Engineer: The target is a DUF3349 domain-containing protein from Actinomycetes.

Target sequence: MPTVPALEPQWLRETLAQVRAAYPGGIPDGDLDVVLAALWEGCSDRNFALVVETLTGVDRHVAYGVHVVAAARTASRERQRVAWVHAALAEHGWDPDAP

Starting antibody Fv, with heavy chain (HC) and light chain (LC) each numbered sequentially: VH: QVQLVQSGAEVRKPGASVKVSCKASGDTLSHLIISWVRQAPGQGLEWMGSIVVKYGITAYAQKFQGRVTITADESTSTAYMELSSLRSEDTAIYYCARTAPLTKSMDSWGKGTLVTVSS VL: DIQMTQSPSTLSASIGDRVTITCRASEGISNYLAWYQQKPGKAPKLLIYKASTLQSGAPSRFSGSGSGTDFTLTISSLQPDDFATYYCQQGGTIPLTFGGGTKLEIK

Backbone model:
């Protein structure tokens, strides 16, 4: 079976590595929506869909149509939780303002 | 690695307000989260609220909602806690602490600021 | 809000004793539990985070265990420097909450 890291863009592999570093035991089920919202705020919708596909197995075209809307809603409704997740990701090198 | 320096002791009368500062210095200061914890004489520790300094996003304990305002200045890495409508029960040591984003453990503490509220 | 129940409230022990302090959360907090030591007139000091991870600089005689709702701080061999009040604190959800404290006194 082909390895996902060998076929993925470098930015995606780095983002996923940063998420795994922040959540070494995995993302708790109750936190997935907030983690996705934080990542959505730092990605284009297209790049976010790739992140969702890689993290969850959901087809990227479904993620683009469904998960983008859900992430935007969560980012608006859960500003406190999202800000703490941003701080956690940033501790592990994630910088949404970087090229 | 992060050091927190708090402003000096304060004396206030009931009904007044007090504002305590907490300046962070040291290595990794990006995305700093500061919590405020108070301790009345002979009592335990009580979380008042936190701020994510970069975004100005706060959370408050329900007990202090409406009386506490936590702010920050990202450019100086300084957080502030203002407590209004002071009562004698607010006499306490007020600590600031750097808070880890996921575990929410407080791994660096200021020395505390004594606030005395007396007639 | 998650209530943290810490016991005992006061503990007397002799140098060299194995000491155990417990902390119970009213709801599951996974392993998001910290232990602090506080000496009179001083700020609290982080000893353990993530239930069982020893903070850098903390003595190896301190250990933590537990997950979910029930947590334990253990001092394997009590030293004179360990007289203090110990607090647990949950980080599983905001608002953050502390246990009521355990005052450890030497016998």
């Amino acid at each position: 079976m082909p390895t996902v890291p060998a076929l993925e863009p470098q930015w995606l592999r780095e983002t996923l590595a940063q998420v795994r570093a922040a959540y070494p035991g995995g993302i708790p089920d109750g936190d997935l929506d907030v983690v996705l919202a934080a990542l959505w705020e730092g990605c284009s919708d297209r790049n976010f869909a790739l992140v969702v596909e890689t993290l969850t197995g959901v087809d990227r075209h479904v993620a683009y149509g469904v998960h983008v809307v859900a992430a935007a809603r969560t980012a608006s409704r859960e500003r406190q939780r999202v800000a703490w997740v941003h701080a956690a990701l940033a501790e592990h090198g994630w910088d949404p303002d970087a090229p | 690695q992060v050091q927190l320096v708090q402003s000096g002791a304060e004396v206030r009368k009931p009904g007044a307000s007090v504002k305590v500062s907490c300046k962070a210095s040291g290595d990794t200061l990006s995305h700093l989260i500061i919590s405020w914890v108070r301790q009345a004489p002979g009592q335990g520790l009580e979380w008042m609220g936190s701020i994510v300094v970069k975004y100005g996003i706060t959370a408050y304990a329900q007990k202090f909602q409406g009386r506490v305002t936590i702010t920050a200045d990202e450019s100086t890495s300084t957080a502030y806690m203002e407590l209004s409508s002071l009562r004698s029960e607010d006499t306490a040591i007020y600590y600031c602490a750097r808070t880890a984003p996921l575990t929410k453990s407080m791994d660096s503490w200021g020395k505390g600021t004594l606030v005395t509220v007396s007639s | 809000d998650i209530q943290m129940t810490q016991s005992p409230s006061t503990l007397s022990a002799s140098i060299g004793d194995r000491v155990t302090i417990t902390c119970r959360a009213s709801e599951g907090i996974s392993n998001y539990l910290a232990w602090y030591q506080q000496k009179p007139g001083k700020a609290p000091k982080l000893l353990i985070y993530k239930a069982s991870t020893l903070q850098s600089g903390a003595p190896s005689r301190f250990s933590g265990s537990g997950s979910g709702t029930d947590f334990t701080l253990t001092i394997s061999s009590l030293q004179p420097d360990d007289f203090a009040t110990y607090y647990c604190q949950q980080g599983g959800t905001i608002p953050l909450t502390f246990g009521g404290g355990t005052k450890l006194e030497i016998k």

Analyst: All structures and outcomes here are computed predictions, untested by experiment.

Engineer: HC V52 touches target A83 and W84, HC I57 target Q80 and A83, and HC K104 target W84. Does HC V52F+I57A+K104Y weaken binding?

Analyst: Yes, predicted binding falls sharply. The variant has no reliable placement, so its contacts are unknown. Two new rings may crowd target W84, but no single change can be blamed.

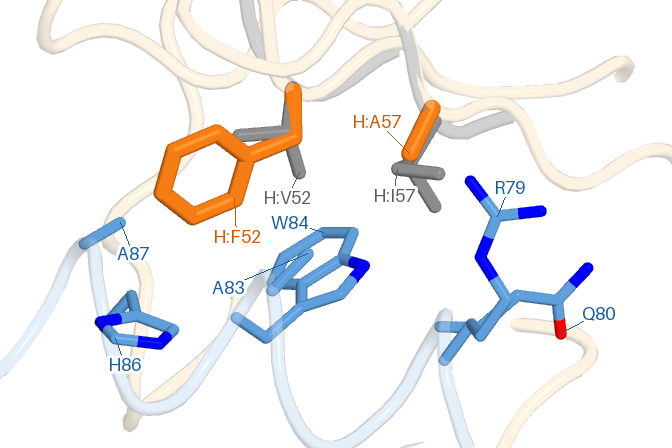
HC V52F and I57A overlaid on the earlier pose near target Q80, A83 and W84, with old side chains gray, new ones orange and target residues blue. In every panel, a dashed line is a polar contact in that particular model; the discussion ignores those that don't recur across predictions.

Engineer: LC G92 has no lasting target contact. Does LC G92R leave binding intact?

Analyst: Yes, and predicted binding improves. The arginine forms a salt bridge with target D31 and a hydrogen bond to the target D29 backbone. Its long, positive side chain probably suits this acidic patch. The change is kept.

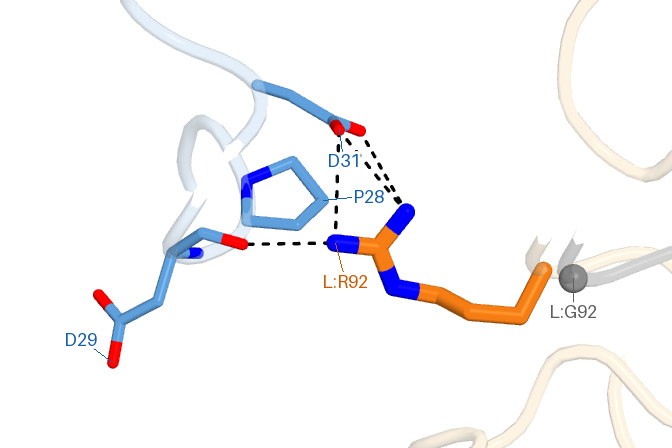
LC G92R with target P28, D29 and D31.

Engineer: HC H31 rests against target A90. With HC H31I, does the binder become less sticky?

Analyst: No, it is predicted to become stickier. Isoleucine contacts target H86, A87, A90 and P96, likely fitting this mostly nonpolar surface better. HC K54 also gains contact with target P96 and a salt bridge to target D97. This carries forward too.

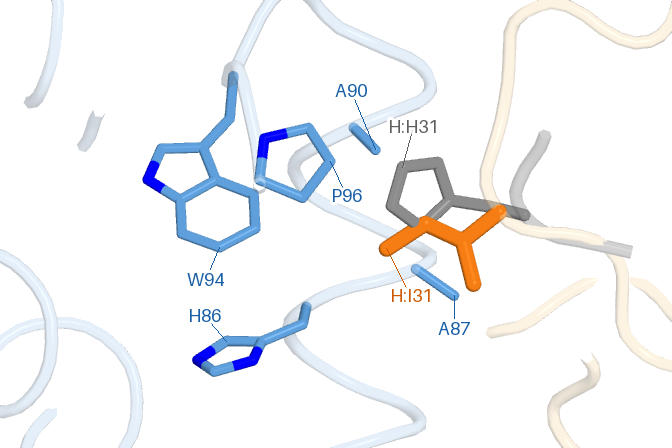
HC H31I with target H86, A87, A90 and P96.

Engineer: HC I31 now holds that patch, HC T58 grazes target Q80, and LC P95 has no stable contact. Could HC I31H+T58P with LC P95L weaken the interaction?

Analyst: Unlikely; it is predicted to stay similar. Histidine keeps only target A87 and A90, the HC P58 backbone hydrogen-bonds to target Q80, and LC L95 makes no lasting contact. Gains and losses may cancel. The best design so far stands.

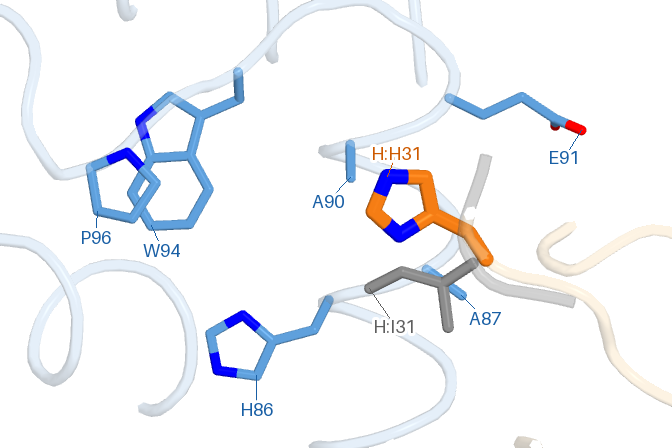
HC I31H with target H86, A87, A90 and P96.

Engineer: LC I94 lies against target W84. Does LC I94L weaken binding?

Analyst: No, predicted binding looks unaffected. Leucine also meets target W84, suggesting either hydrophobic shape serves. Isoleucine stays.

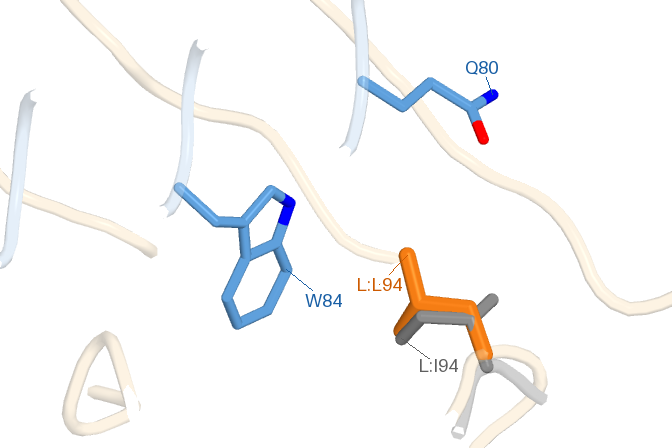
LC I94L with target Q80 and W84.

Engineer: HC T58 skims target Q80, HC T99 touches target W84, and HC L102 contacts target A22, Y23 and A88. Does HC T58P+T99V+L102T leave binding intact?

Analyst: Yes, and it improves predicted binding. Proline still skims target Q80, and valine keeps target W84. HC T102 touches target A22 and hydrogen-bonds to target E91 and H92, while LC L96 gains contact with target W84. The new hydrogen bonds plausibly help, though this step cannot divide the credit. All three changes are kept.

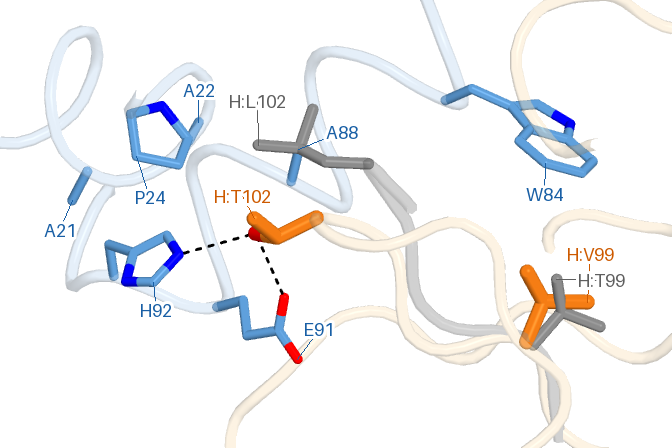
HC L102T and T99V, with the old binder overlaid on the new pose, near target A22, W84, E91 and H92.

Engineer: With LC L96 now against target W84, does LC L96F make the binder less sticky?

Analyst: No, it should be about equally sticky in the prediction. Phenylalanine keeps that contact, so there seems to be room for a ring, with no clear benefit. Leucine remains.

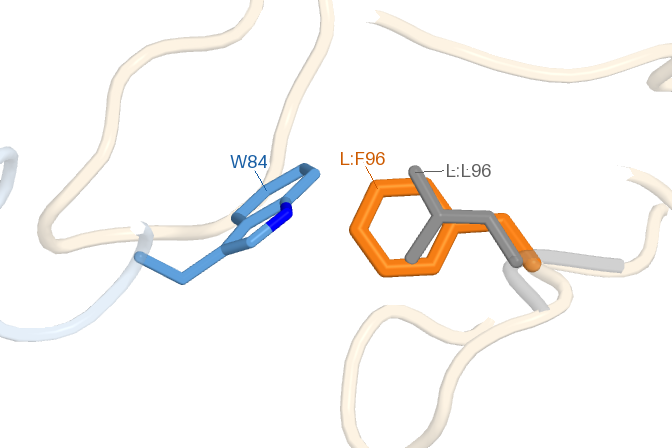
LC L96F with target W84.

Engineer: HC T28 makes no consistent target contact. Could HC T28N weaken the interaction?

Analyst: Yes, it is predicted to. Asparagine makes none either, yet HC I31 loses target H86 and P96, and HC K54 loses target P96. The effect may pass through the shape of the first HC binding loop. Threonine stays.

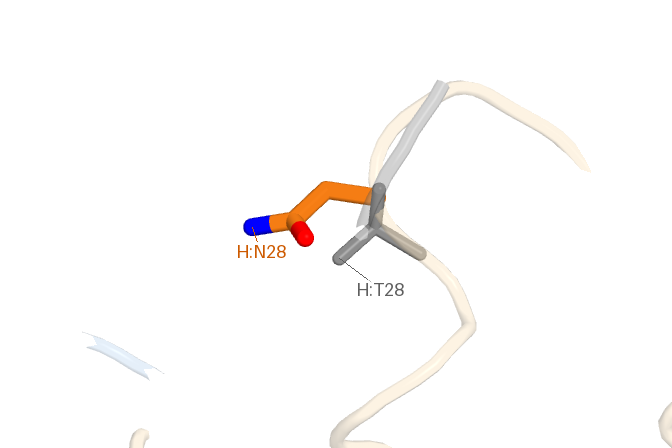
HC T28N, with no target residue close enough to show.

Engineer: HC I33 contacts target W84 and A87. Does HC I33F weaken binding?

Analyst: Yes, predicted binding drops. Phenylalanine keeps only target W84, and HC I31 loses target H86 and P96. The bulky ring probably shifts the binder along the target helix. The change is dropped.

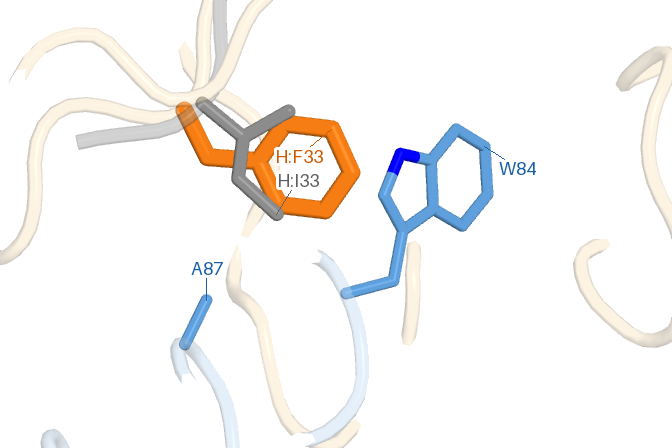
HC I33F with target W84 and A87.

Engineer: HC R98 forms a salt bridge with target E91. Does HC R98V leave binding intact?

Analyst: Yes, predicted binding is essentially untouched, although valine has no lasting target contact. The bridge may add little because HC T102 already hydrogen-bonds to target E91. With nothing gained, arginine stays.

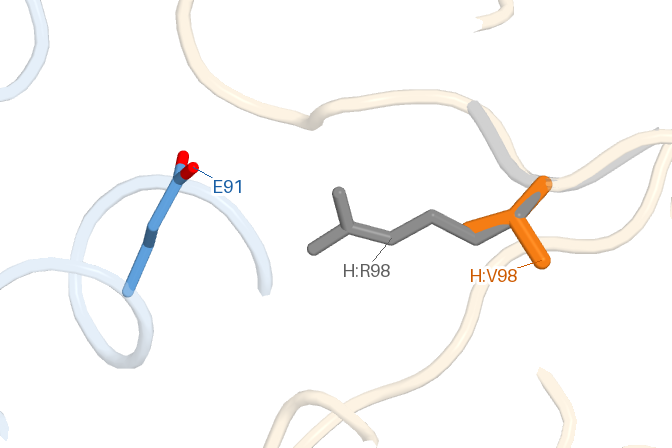
HC R98V with target E91.

Engineer: Back to LC L96, which leans on target W84. With LC L96I, does the binder become less sticky?

Analyst: Yes, far less sticky, as modelled. Isoleucine hardly reaches target W84, and HC T102 loses its hydrogen bonds to target E91. Leucine and phenylalanine both branch farther from the backbone, so isoleucine's early branch may fit badly. It is not kept.

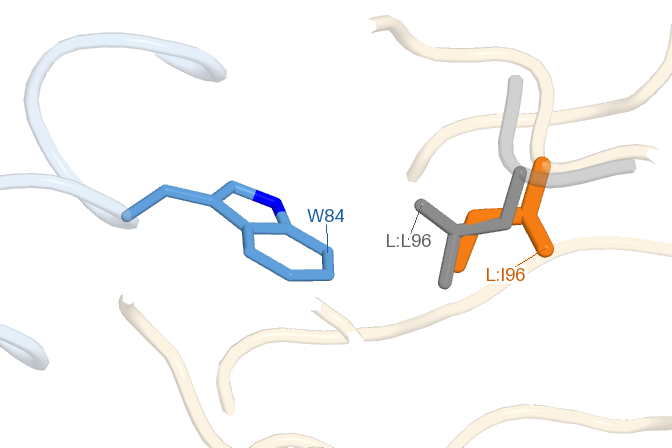
LC L96I with target W84.

Engineer: HC P58 only brushes target Q80. Could HC P58I weaken the interaction?

Analyst: Yes, the predicted loss is large. Isoleucine brushes target Q80 too, so local contacts don't explain it. HC T102 loses its hydrogen bonds to target E91 and H92, suggesting a wider shift in the pose. Proline stays.

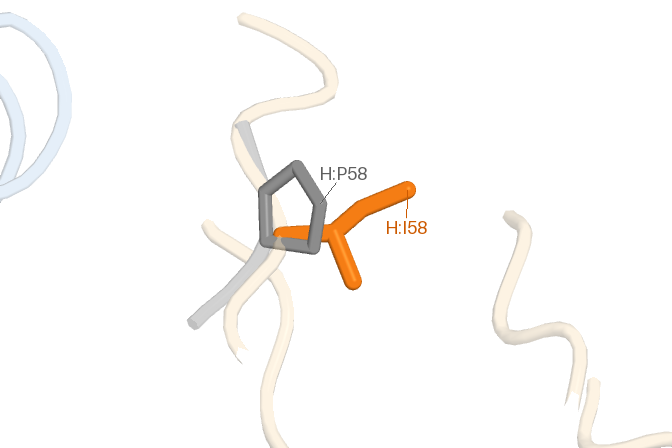
HC P58I, with no target residue near enough to draw.

Engineer: HC V52 touches target A83, HC Y55 touches target A83 and hydrogen-bonds to target H86, and LC Y32 rests on target P28. Does HC V52I+Y55F with LC Y32R weaken binding?

Analyst: Yes, severely, in the prediction. Isoleucine adds target W84. Phenylalanine keeps its packing but lacks the hydroxyl that bonded to target H86. Arginine trades target P28 for a hydrogen bond to the target A22 backbone. Either loss could matter, but the changes can't be separated, and none is kept.

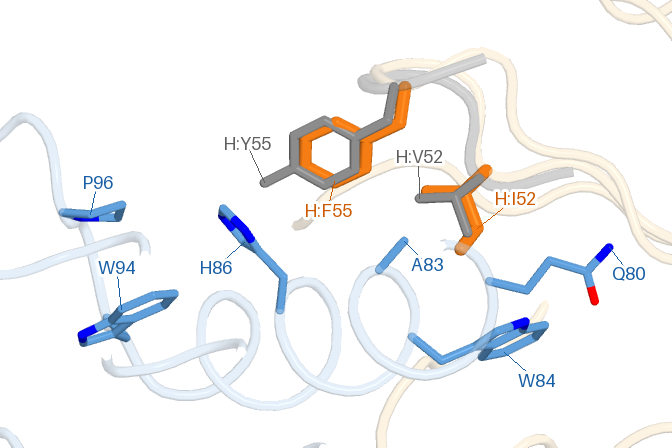
HC Y55F and V52I with target A83, W84 and H86.

Engineer: Returning to HC I33, against target W84 and A87, does HC I33L leave binding intact?

Analyst: Yes, predicted binding is about the same. Leucine gives up target A87, as phenylalanine does, so the ring's bulk is the likelier cause of that earlier drop. Isoleucine remains.

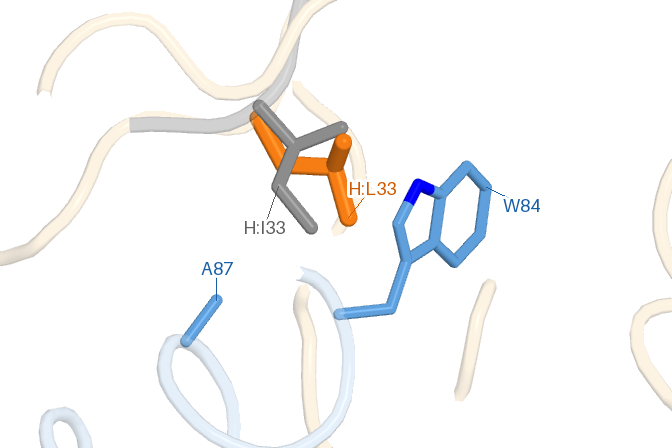
HC I33L with target W84 and A87.

Engineer: HC A59 sits against target Q80. With HC A59L, does the binder become less sticky?

Analyst: Yes, it is predicted to be less sticky. Leucine, though larger, scarcely touches target Q80, perhaps because it cannot settle where a methyl group fits. Alanine stays.

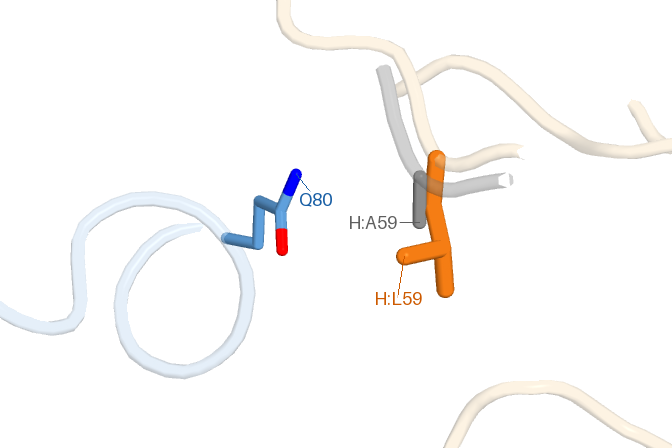
HC A59L with target Q80.

Engineer: HC T102 touches target A22 and hydrogen-bonds to target E91 and H92. Could HC T102L weaken the interaction?

Analyst: Yes, it likely weakens the modelled interaction. Leucine keeps target A22 but makes none of those hydrogen bonds, and LC L96 loses target W84. This reversal isolates threonine's contribution to the earlier triple change, probably through its small size and hydroxyl. Threonine stays.

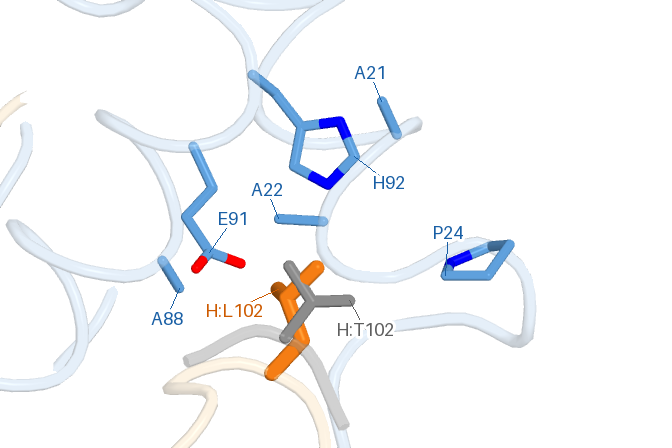
HC T102L with target A22, E91 and H92.

Engineer: Which design is best overall?

Analyst: The one carrying HC H31I+T58P+T99V+L102T and LC G92R. It is predicted to bind far better than the start, with a confidently modelled interface.

Final sequence: VH: QVQLVQSGAEVRKPGASVKVSCKASGDTLSILIISWVRQAPGQGLEWMGSIVVKYGIPAYAQKFQGRVTITADESTSTAYMELSSLRSEDTAIYYCARVAPTTKSMDSWGKGTLVTVSS VL: DIQMTQSPSTLSASIGDRVTITCRASEGISNYLAWYQQKPGKAPKLLIYKASTLQSGAPSRFSGSGSGTDFTLTISSLQPDDFATYYCQQGRTIPLTFGGGTKLEIK

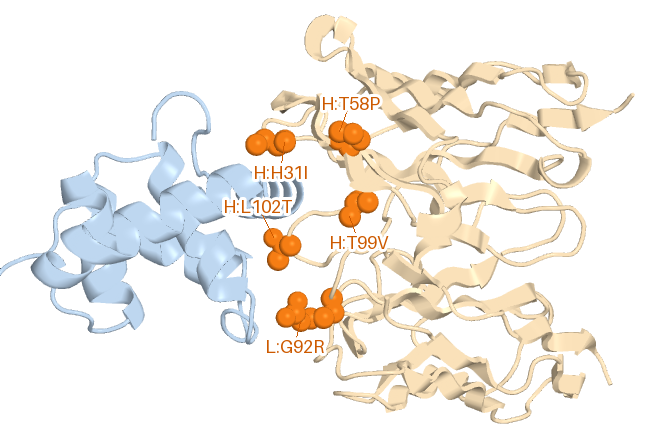
The whole final complex, target pale blue and binder pale orange, with side chains that differ from the start as orange spheres.

Engineer: What does this target want from a binder?

Analyst: The predictions favor hydrophobic side chains of the proper shape around target W84 and its helix: isoleucine or leucine at HC 33 and LC 94, leucine or phenylalanine at LC 96, and isoleucine at HC 31, reaching toward target P96.

Around that core, they favor arginine at LC 92 for target D31 and threonine at HC 102 for target E91 and H92. HC K54 and Y55 also make polar contacts, though neither is changed alone, while the HC R98 salt bridge appears dispensable.

They disfavor phenylalanine at HC 33, isoleucine at LC 96, leucine at HC 59 or 102, and both combinations that enlarge HC 52. Positions with little or no contact need care too: the predictions prefer threonine to asparagine at HC 28, and proline to isoleucine at HC 58.